The target is a thioesterase domain-containing protein from Alphaproteobacteria.

Target sequence: MSPSEPSPPRPRPRSRAEFAAFIEVSTRWSDNDAYGHMNNAAYYTFFDTAVTSWLLQQGLPTSPGETLLFVAETGCRYFSEIGFPDRVTVGLRIARLGSSSIAYDIALFRNEDDIAAAEGVFVHVHVSAETRRPVPLPDGLRAILERIVR

Starting nanobody, numbered sequentially along its chain: ELQLVESGGGLVQAGGSLTVSCAASGRTSSINVMGWSRQAPGKERELVAGILRGGITFYADSVKGRFTISRDNAKNTLYLQMNSLKPEDTAMYYCAAMDDGGGGLTLRLKFDYWGQGTQVTVSG

Every structure and binding effect described here is computed rather than measured.

Problem: With Leu52 to Tyr in CDR2, is the binder predicted to hold the target less tightly?

Solution: Yes, far less tightly, so the starting sequence remains the working design. Leu52 rests against the target's helical Thr49 and Thr52, whereas the variant has no reliable modelled placement. A bulky ring may fit poorly against this helix.

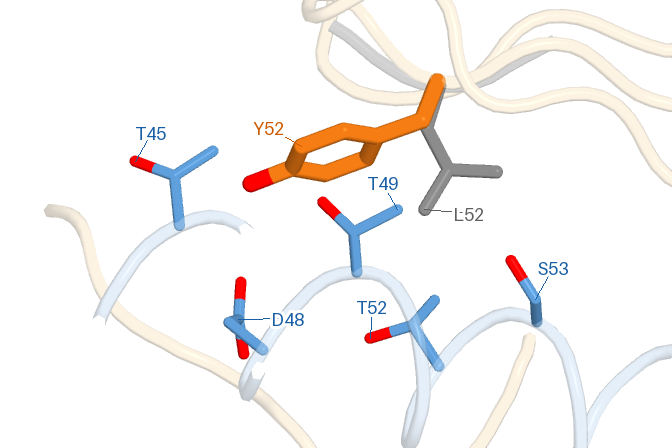
Leu52 to Tyr, overlaid on the earlier pose, with the old side chain gray, the new one orange and target residues, including Thr49 and Thr52, blue. Throughout, dashed lines are the polar contacts of just the one model drawn; a bond that most other predictions lack is treated as absent in the text.

Problem: Is Met98 to Val in CDR3 a gain or a loss for binding?

Solution: A large predicted loss. Met98 only grazes the target's Leu56, yet with valine the complex becomes uncertain. So light a contact does not explain the result.

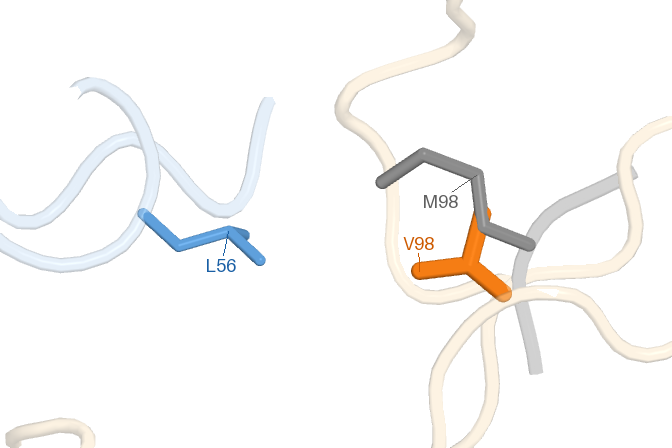
Met98 to Val beside target Leu56.

Problem: Is there any binding benefit from Leu107 to Ser in CDR3?

Solution: None; it is a predicted liability. Leu107 lies against the target's Thr52 and Leu69, and its backbone hydrogen-bonds to that of Leu69, a strand residue. The variant cannot be placed with confidence, perhaps because small, polar serine offers too little nonpolar surface.

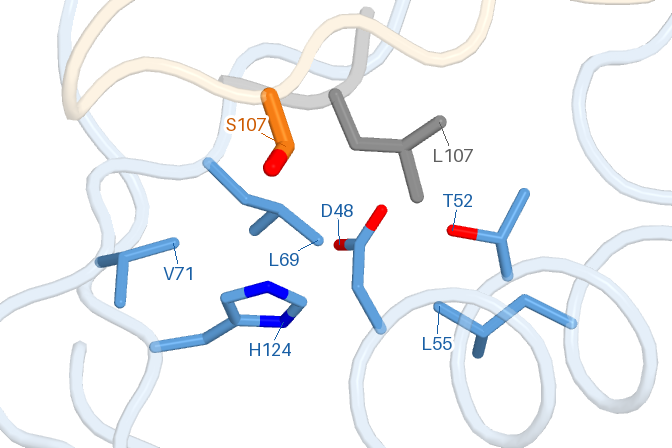
Leu107 to Ser near target Thr52 and Leu69.

Problem: Does Met98 to Ser in CDR3 weaken predicted binding?

Solution: Yes, greatly. Methionine's faint contact with target Leu56 again gives way to an unresolved binding position. Since nonpolar valine and polar serine both fare badly, methionine's length may help support the binder's own loop, though the contacts do not show this.

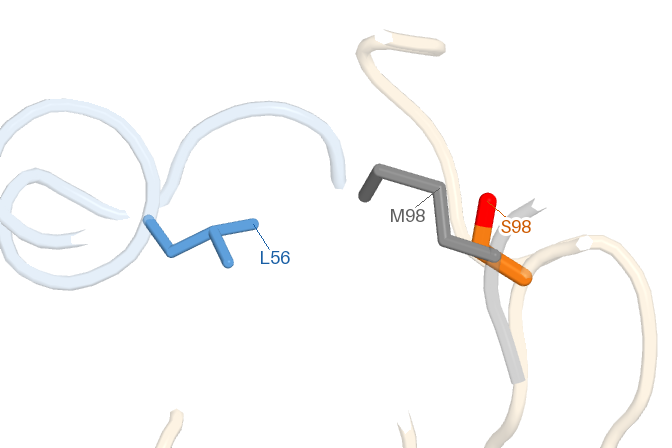
Met98 to Ser beside target Leu56.

Problem: Would you expect a gain or a loss from Ile56 to Thr in CDR2?

Solution: A predicted gain, and this variant becomes the working design. The binder's Ile56 touches the target's Val25 and Thr49; threonine keeps only Thr49. A smaller, more polar side chain may suit the neighbouring threonine, but the contacts offer no clear cause.

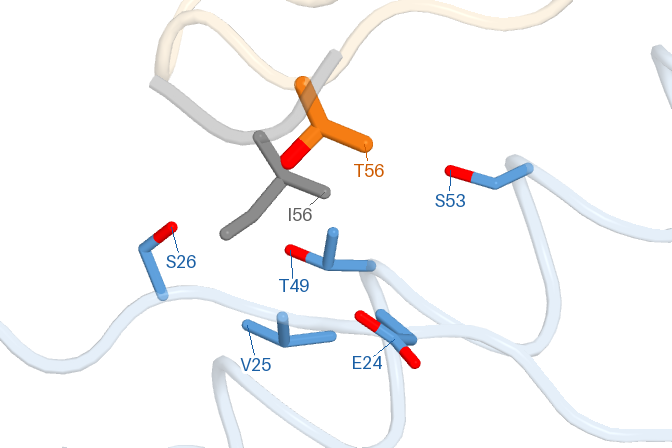
Ile56 to Thr near target Val25 and Thr49.

Problem: Does binding benefit from Leu52 to Ile in CDR2 together with Leu107 to Tyr in CDR3?

Solution: No, the pair is computed to bind worse and is dropped. Ile52 meets target Ser53 instead of Thr49 and Thr52. Tyr107 retains the contact with target Thr52 and the backbone bond to Leu69, but stops packing against Leu69. The binder's Leu109 also reaches target Leu55. Either substitution could be responsible.

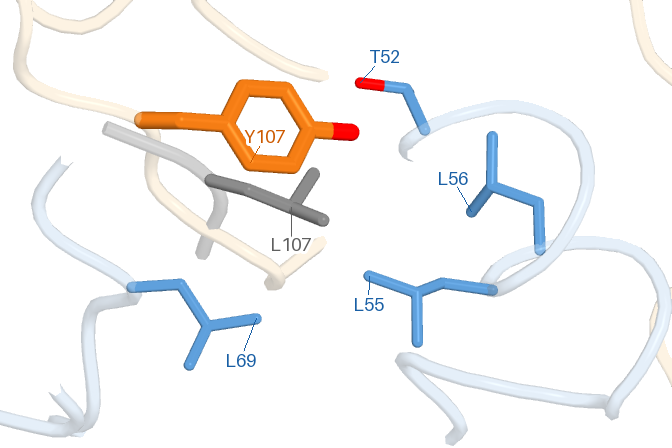
Leu107 to Tyr near target Thr52, Leu55 and Leu69.

Problem: With Lys110 to Ile in CDR3, does the binder's predicted grip loosen?

Solution: Yes, sharply. In the working design, Lys110 forms a salt bridge with Glu66 in a target loop. Isoleucine has no charge to offer, and the variant lacks a dependable pose. This suggests that positive charge matters here.

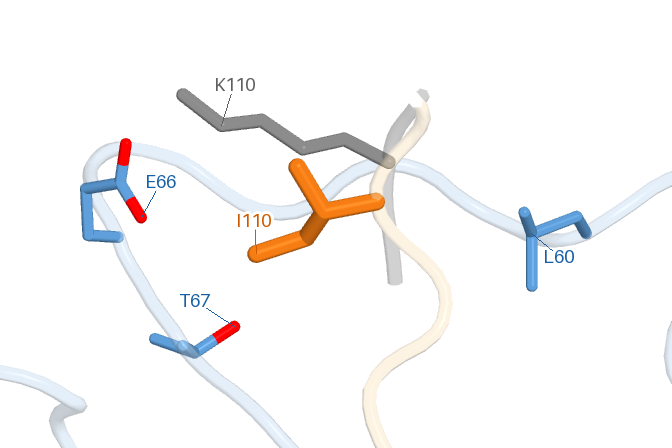
Lys110 to Ile, overlaid on the earlier pose, near target Leu60, Glu66 and Thr67.

Problem: Is Leu107 to Phe in CDR3 a gain or a loss?

Solution: A loss in modelled binding. Phenylalanine preserves leucine's contacts and adds the target's Leu55 and His124. The binder's Leu109 also gains packing with target Leu55 and Thr67, plus a backbone bond to Thr67. These additions do not explain a loss; the rigid ring may simply fit less comfortably than leucine.

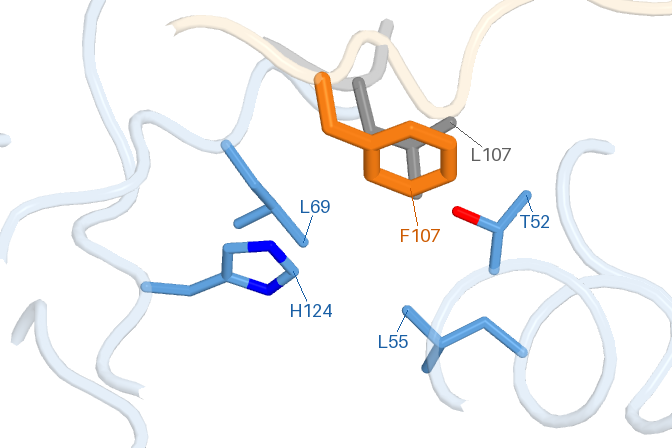
Leu107 to Phe among target Thr52, Leu55, Leu69 and His124.

Problem: Is there any binding benefit from Phe58 to Ile in CDR2?

Solution: None; it is a large predicted liability. Phe58 leans on the target's helical Leu56 and Gln57, while the variant yields no trustworthy arrangement. Both side chains are hydrophobic, so that property alone seems insufficient, but the cause remains unclear.

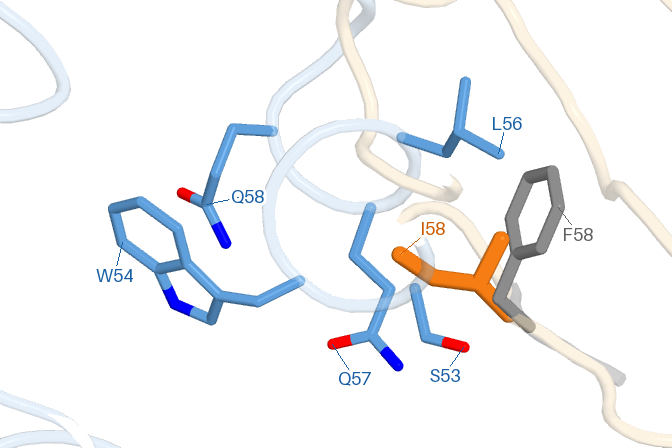
Phe58 to Ile, overlaid on the earlier pose, near target Ser53, Leu56 and Gln57.

Problem: Now that the binder carries Thr56, does Leu107 to Ser weaken predicted binding?

Solution: Yes, it weakens here too. Ser107 keeps the backbone bond to target Leu69 and hydrogen-bonds to Asp48, but gives up packing against Thr52 and Leu69. The binder shifts: its Leu52 leaves target Thr52, while its Leu109 meets target Leu55 and Thr67, bonding to the latter's backbone. The new bonds apparently cannot replace leucine's nonpolar fit.

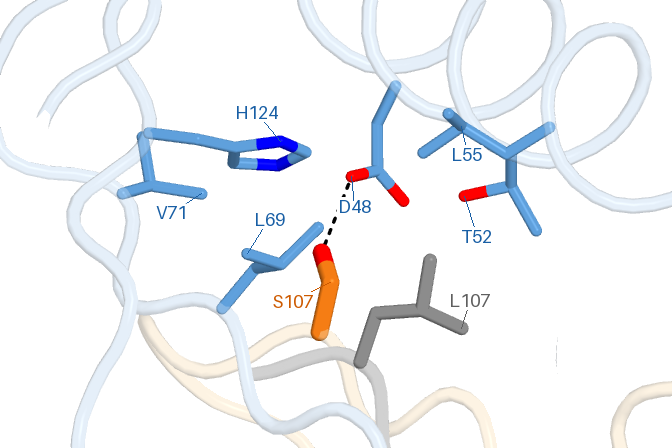
Leu107 to Ser near target Asp48, Thr52 and Leu69.

Problem: Taken together, are Asn32 to Lys in CDR1 and Leu105 to Gly in CDR3 a gain or a loss?

Solution: A large predicted gain, and both enter the working design. Asn32 has no consistent partner, whereas Lys32 forms a salt bridge with target Asp48 and lies against Thr52. Gly105 keeps leucine's backbone bond to target Val71, which needs no side chain.

Nearby, the binder's Leu107 reaches target His124, and its Leu109 trades target Leu69 for Leu55 and a backbone bond to Thr67. The new charge pair is a plausible contributor, but neither substitution is tested alone.

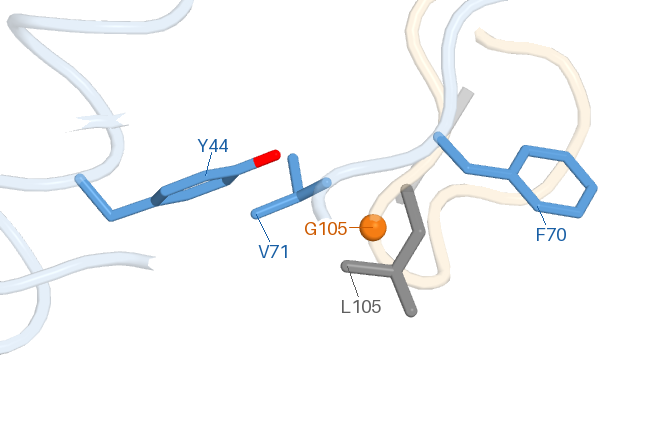
Leu105 to Gly near target Tyr44, Phe70 and Val71.

Problem: Does Leu52 to Asn in CDR2 bring any binding benefit?

Solution: No, predicted binding is far worse. Asparagine hydrogen-bonds to target Ser53 in place of leucine's packing against Thr49 and Thr52, and the binder's Leu109 loses hold of target Leu55 and Thr67. Asparagine is close to leucine in size, so this patch probably prefers nonpolar contact.

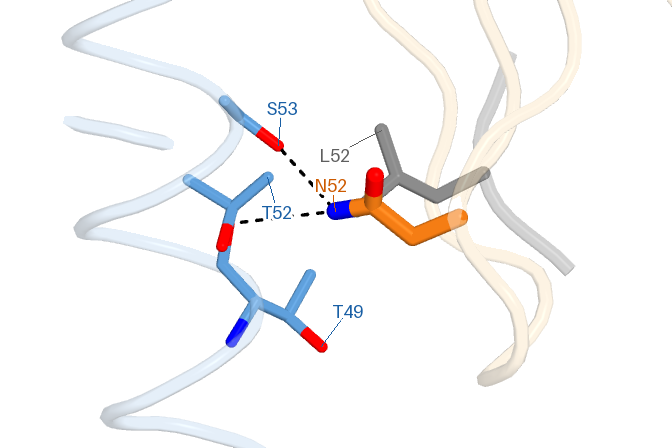
Leu52 to Asn near target Thr49, Thr52 and Ser53.

Problem: With Arg108 to Leu in CDR3, is the binder expected to hold less tightly?

Solution: Yes, much less tightly. Arg108 touches the target's Glu66 and Leu68 and forms a salt bridge with Glu66. Leucine retains only Leu68. As at binder position 110, losing the charge pair is the likely cost.

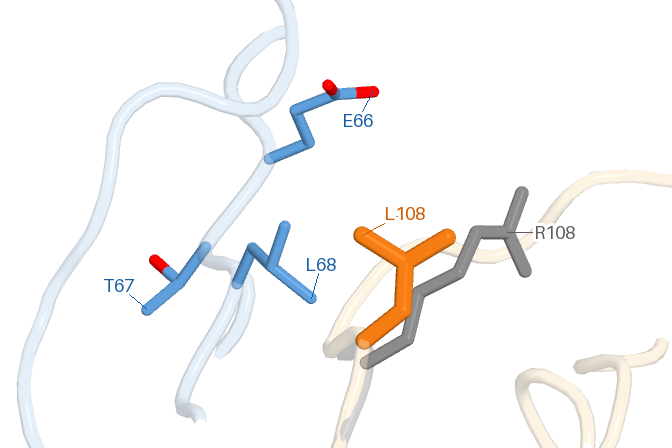
Arg108 to Leu near target Glu66, Thr67 and Leu68.

Problem: Would you call Phe58 to Val in CDR2 a gain or a loss?

Solution: A computed gain, so Val58 joins the working design. Valine touches target Ser53, Leu56 and Gln57, just as phenylalanine does at this stage. Elsewhere, the backbones of binder Gly54 and Gly105 gain hydrogen bonds to target Arg28 and His124, respectively. Binder Leu107 leaves His124, and Leu109 exchanges target Leu55 and Leu60 for Ser63.

The smaller side chain may let the binder settle differently. Isoleucine's poor result comes from a different working design, so size alone may not explain the contrast.

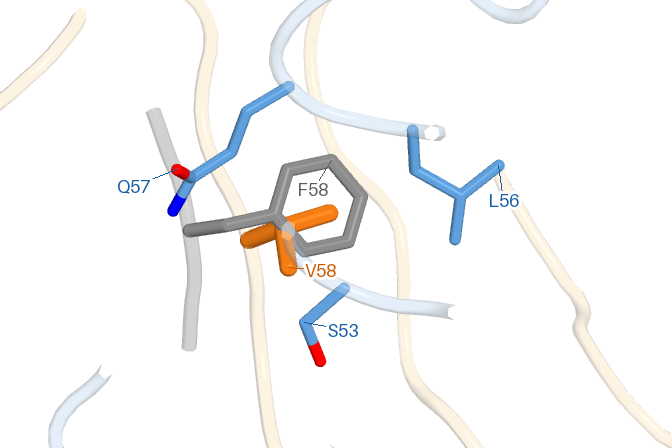
Phe58 to Val near target Ser53, Leu56 and Gln57.

Problem: Is there any binding benefit from Leu107 to Glu in CDR3?

Solution: None; it is a severe predicted liability. Glutamate keeps the backbone bond to target Leu69 but loses packing against Thr52 and Leu69, and sits near the negatively charged Asp48. The binder's Lys32, Gly105 and Leu109 also rearrange their contacts. Charge repulsion probably compounds the loss of nonpolar surface.

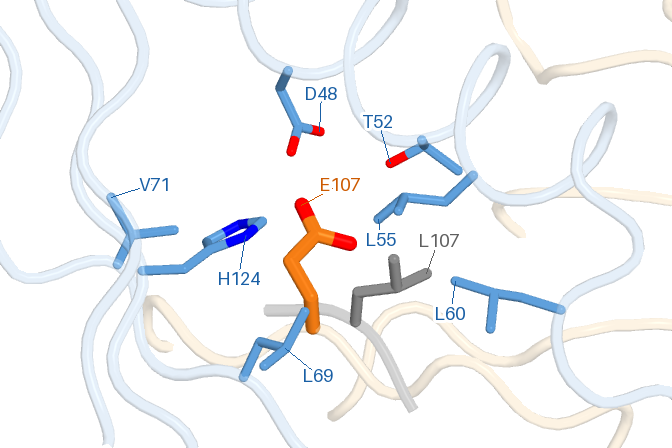
Leu107 to Glu near target Asp48, Thr52 and Leu69.

The best design overall carries Asn32 to Lys, Ile56 to Thr, Phe58 to Val and Leu105 to Gly. Its interface is confidently modelled, and its predicted binding is far better than that of the start.

Final sequence: ELQLVESGGGLVQAGGSLTVSCAASGRTSSIKVMGWSRQAPGKERELVAGILRGGTTVYADSVKGRFTISRDNAKNTLYLQMNSLKPEDTAMYYCAAMDDGGGGGTLRLKFDYWGQGTQVTVSG

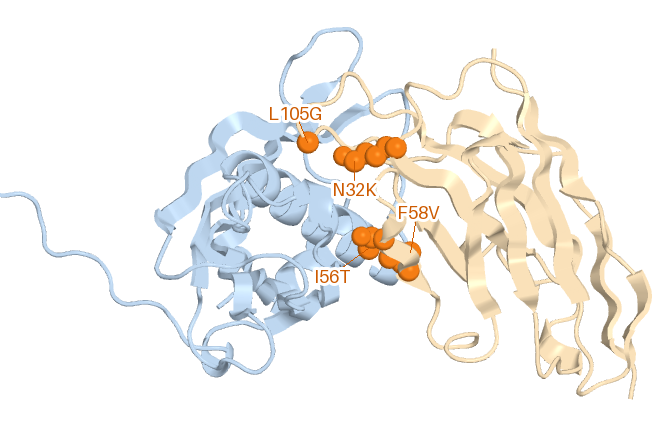
The final complex, with the target pale blue, the binder pale orange and side chains that differ from the start as orange spheres.

Against this target, the predictions favor a CDR3 that pairs its backbone with the strand at target Leu69 and carries leucine at position 107, with Leu109 packing nearby. They favor positive side chains facing the target's acids: Arg108 and Lys110 at Glu66, and Lys32 at Asp48, although Lys32 is assessed only alongside Gly105. Along the target's helix, they favor binder Leu52, a small polar Thr56 and a compact Val58. The binder's Met98 is worth keeping despite its slight contact.

On the binder, the predictions disfavor aromatic or polar replacements at 52 and 107, especially Tyr or Asn at 52 and an acid at 107. They also disfavor shortening Met98, removing the charge at 108 or 110, and isoleucine at 58 in the setting tried. Added contacts or hydrogen bonds do not by themselves ensure better predicted binding.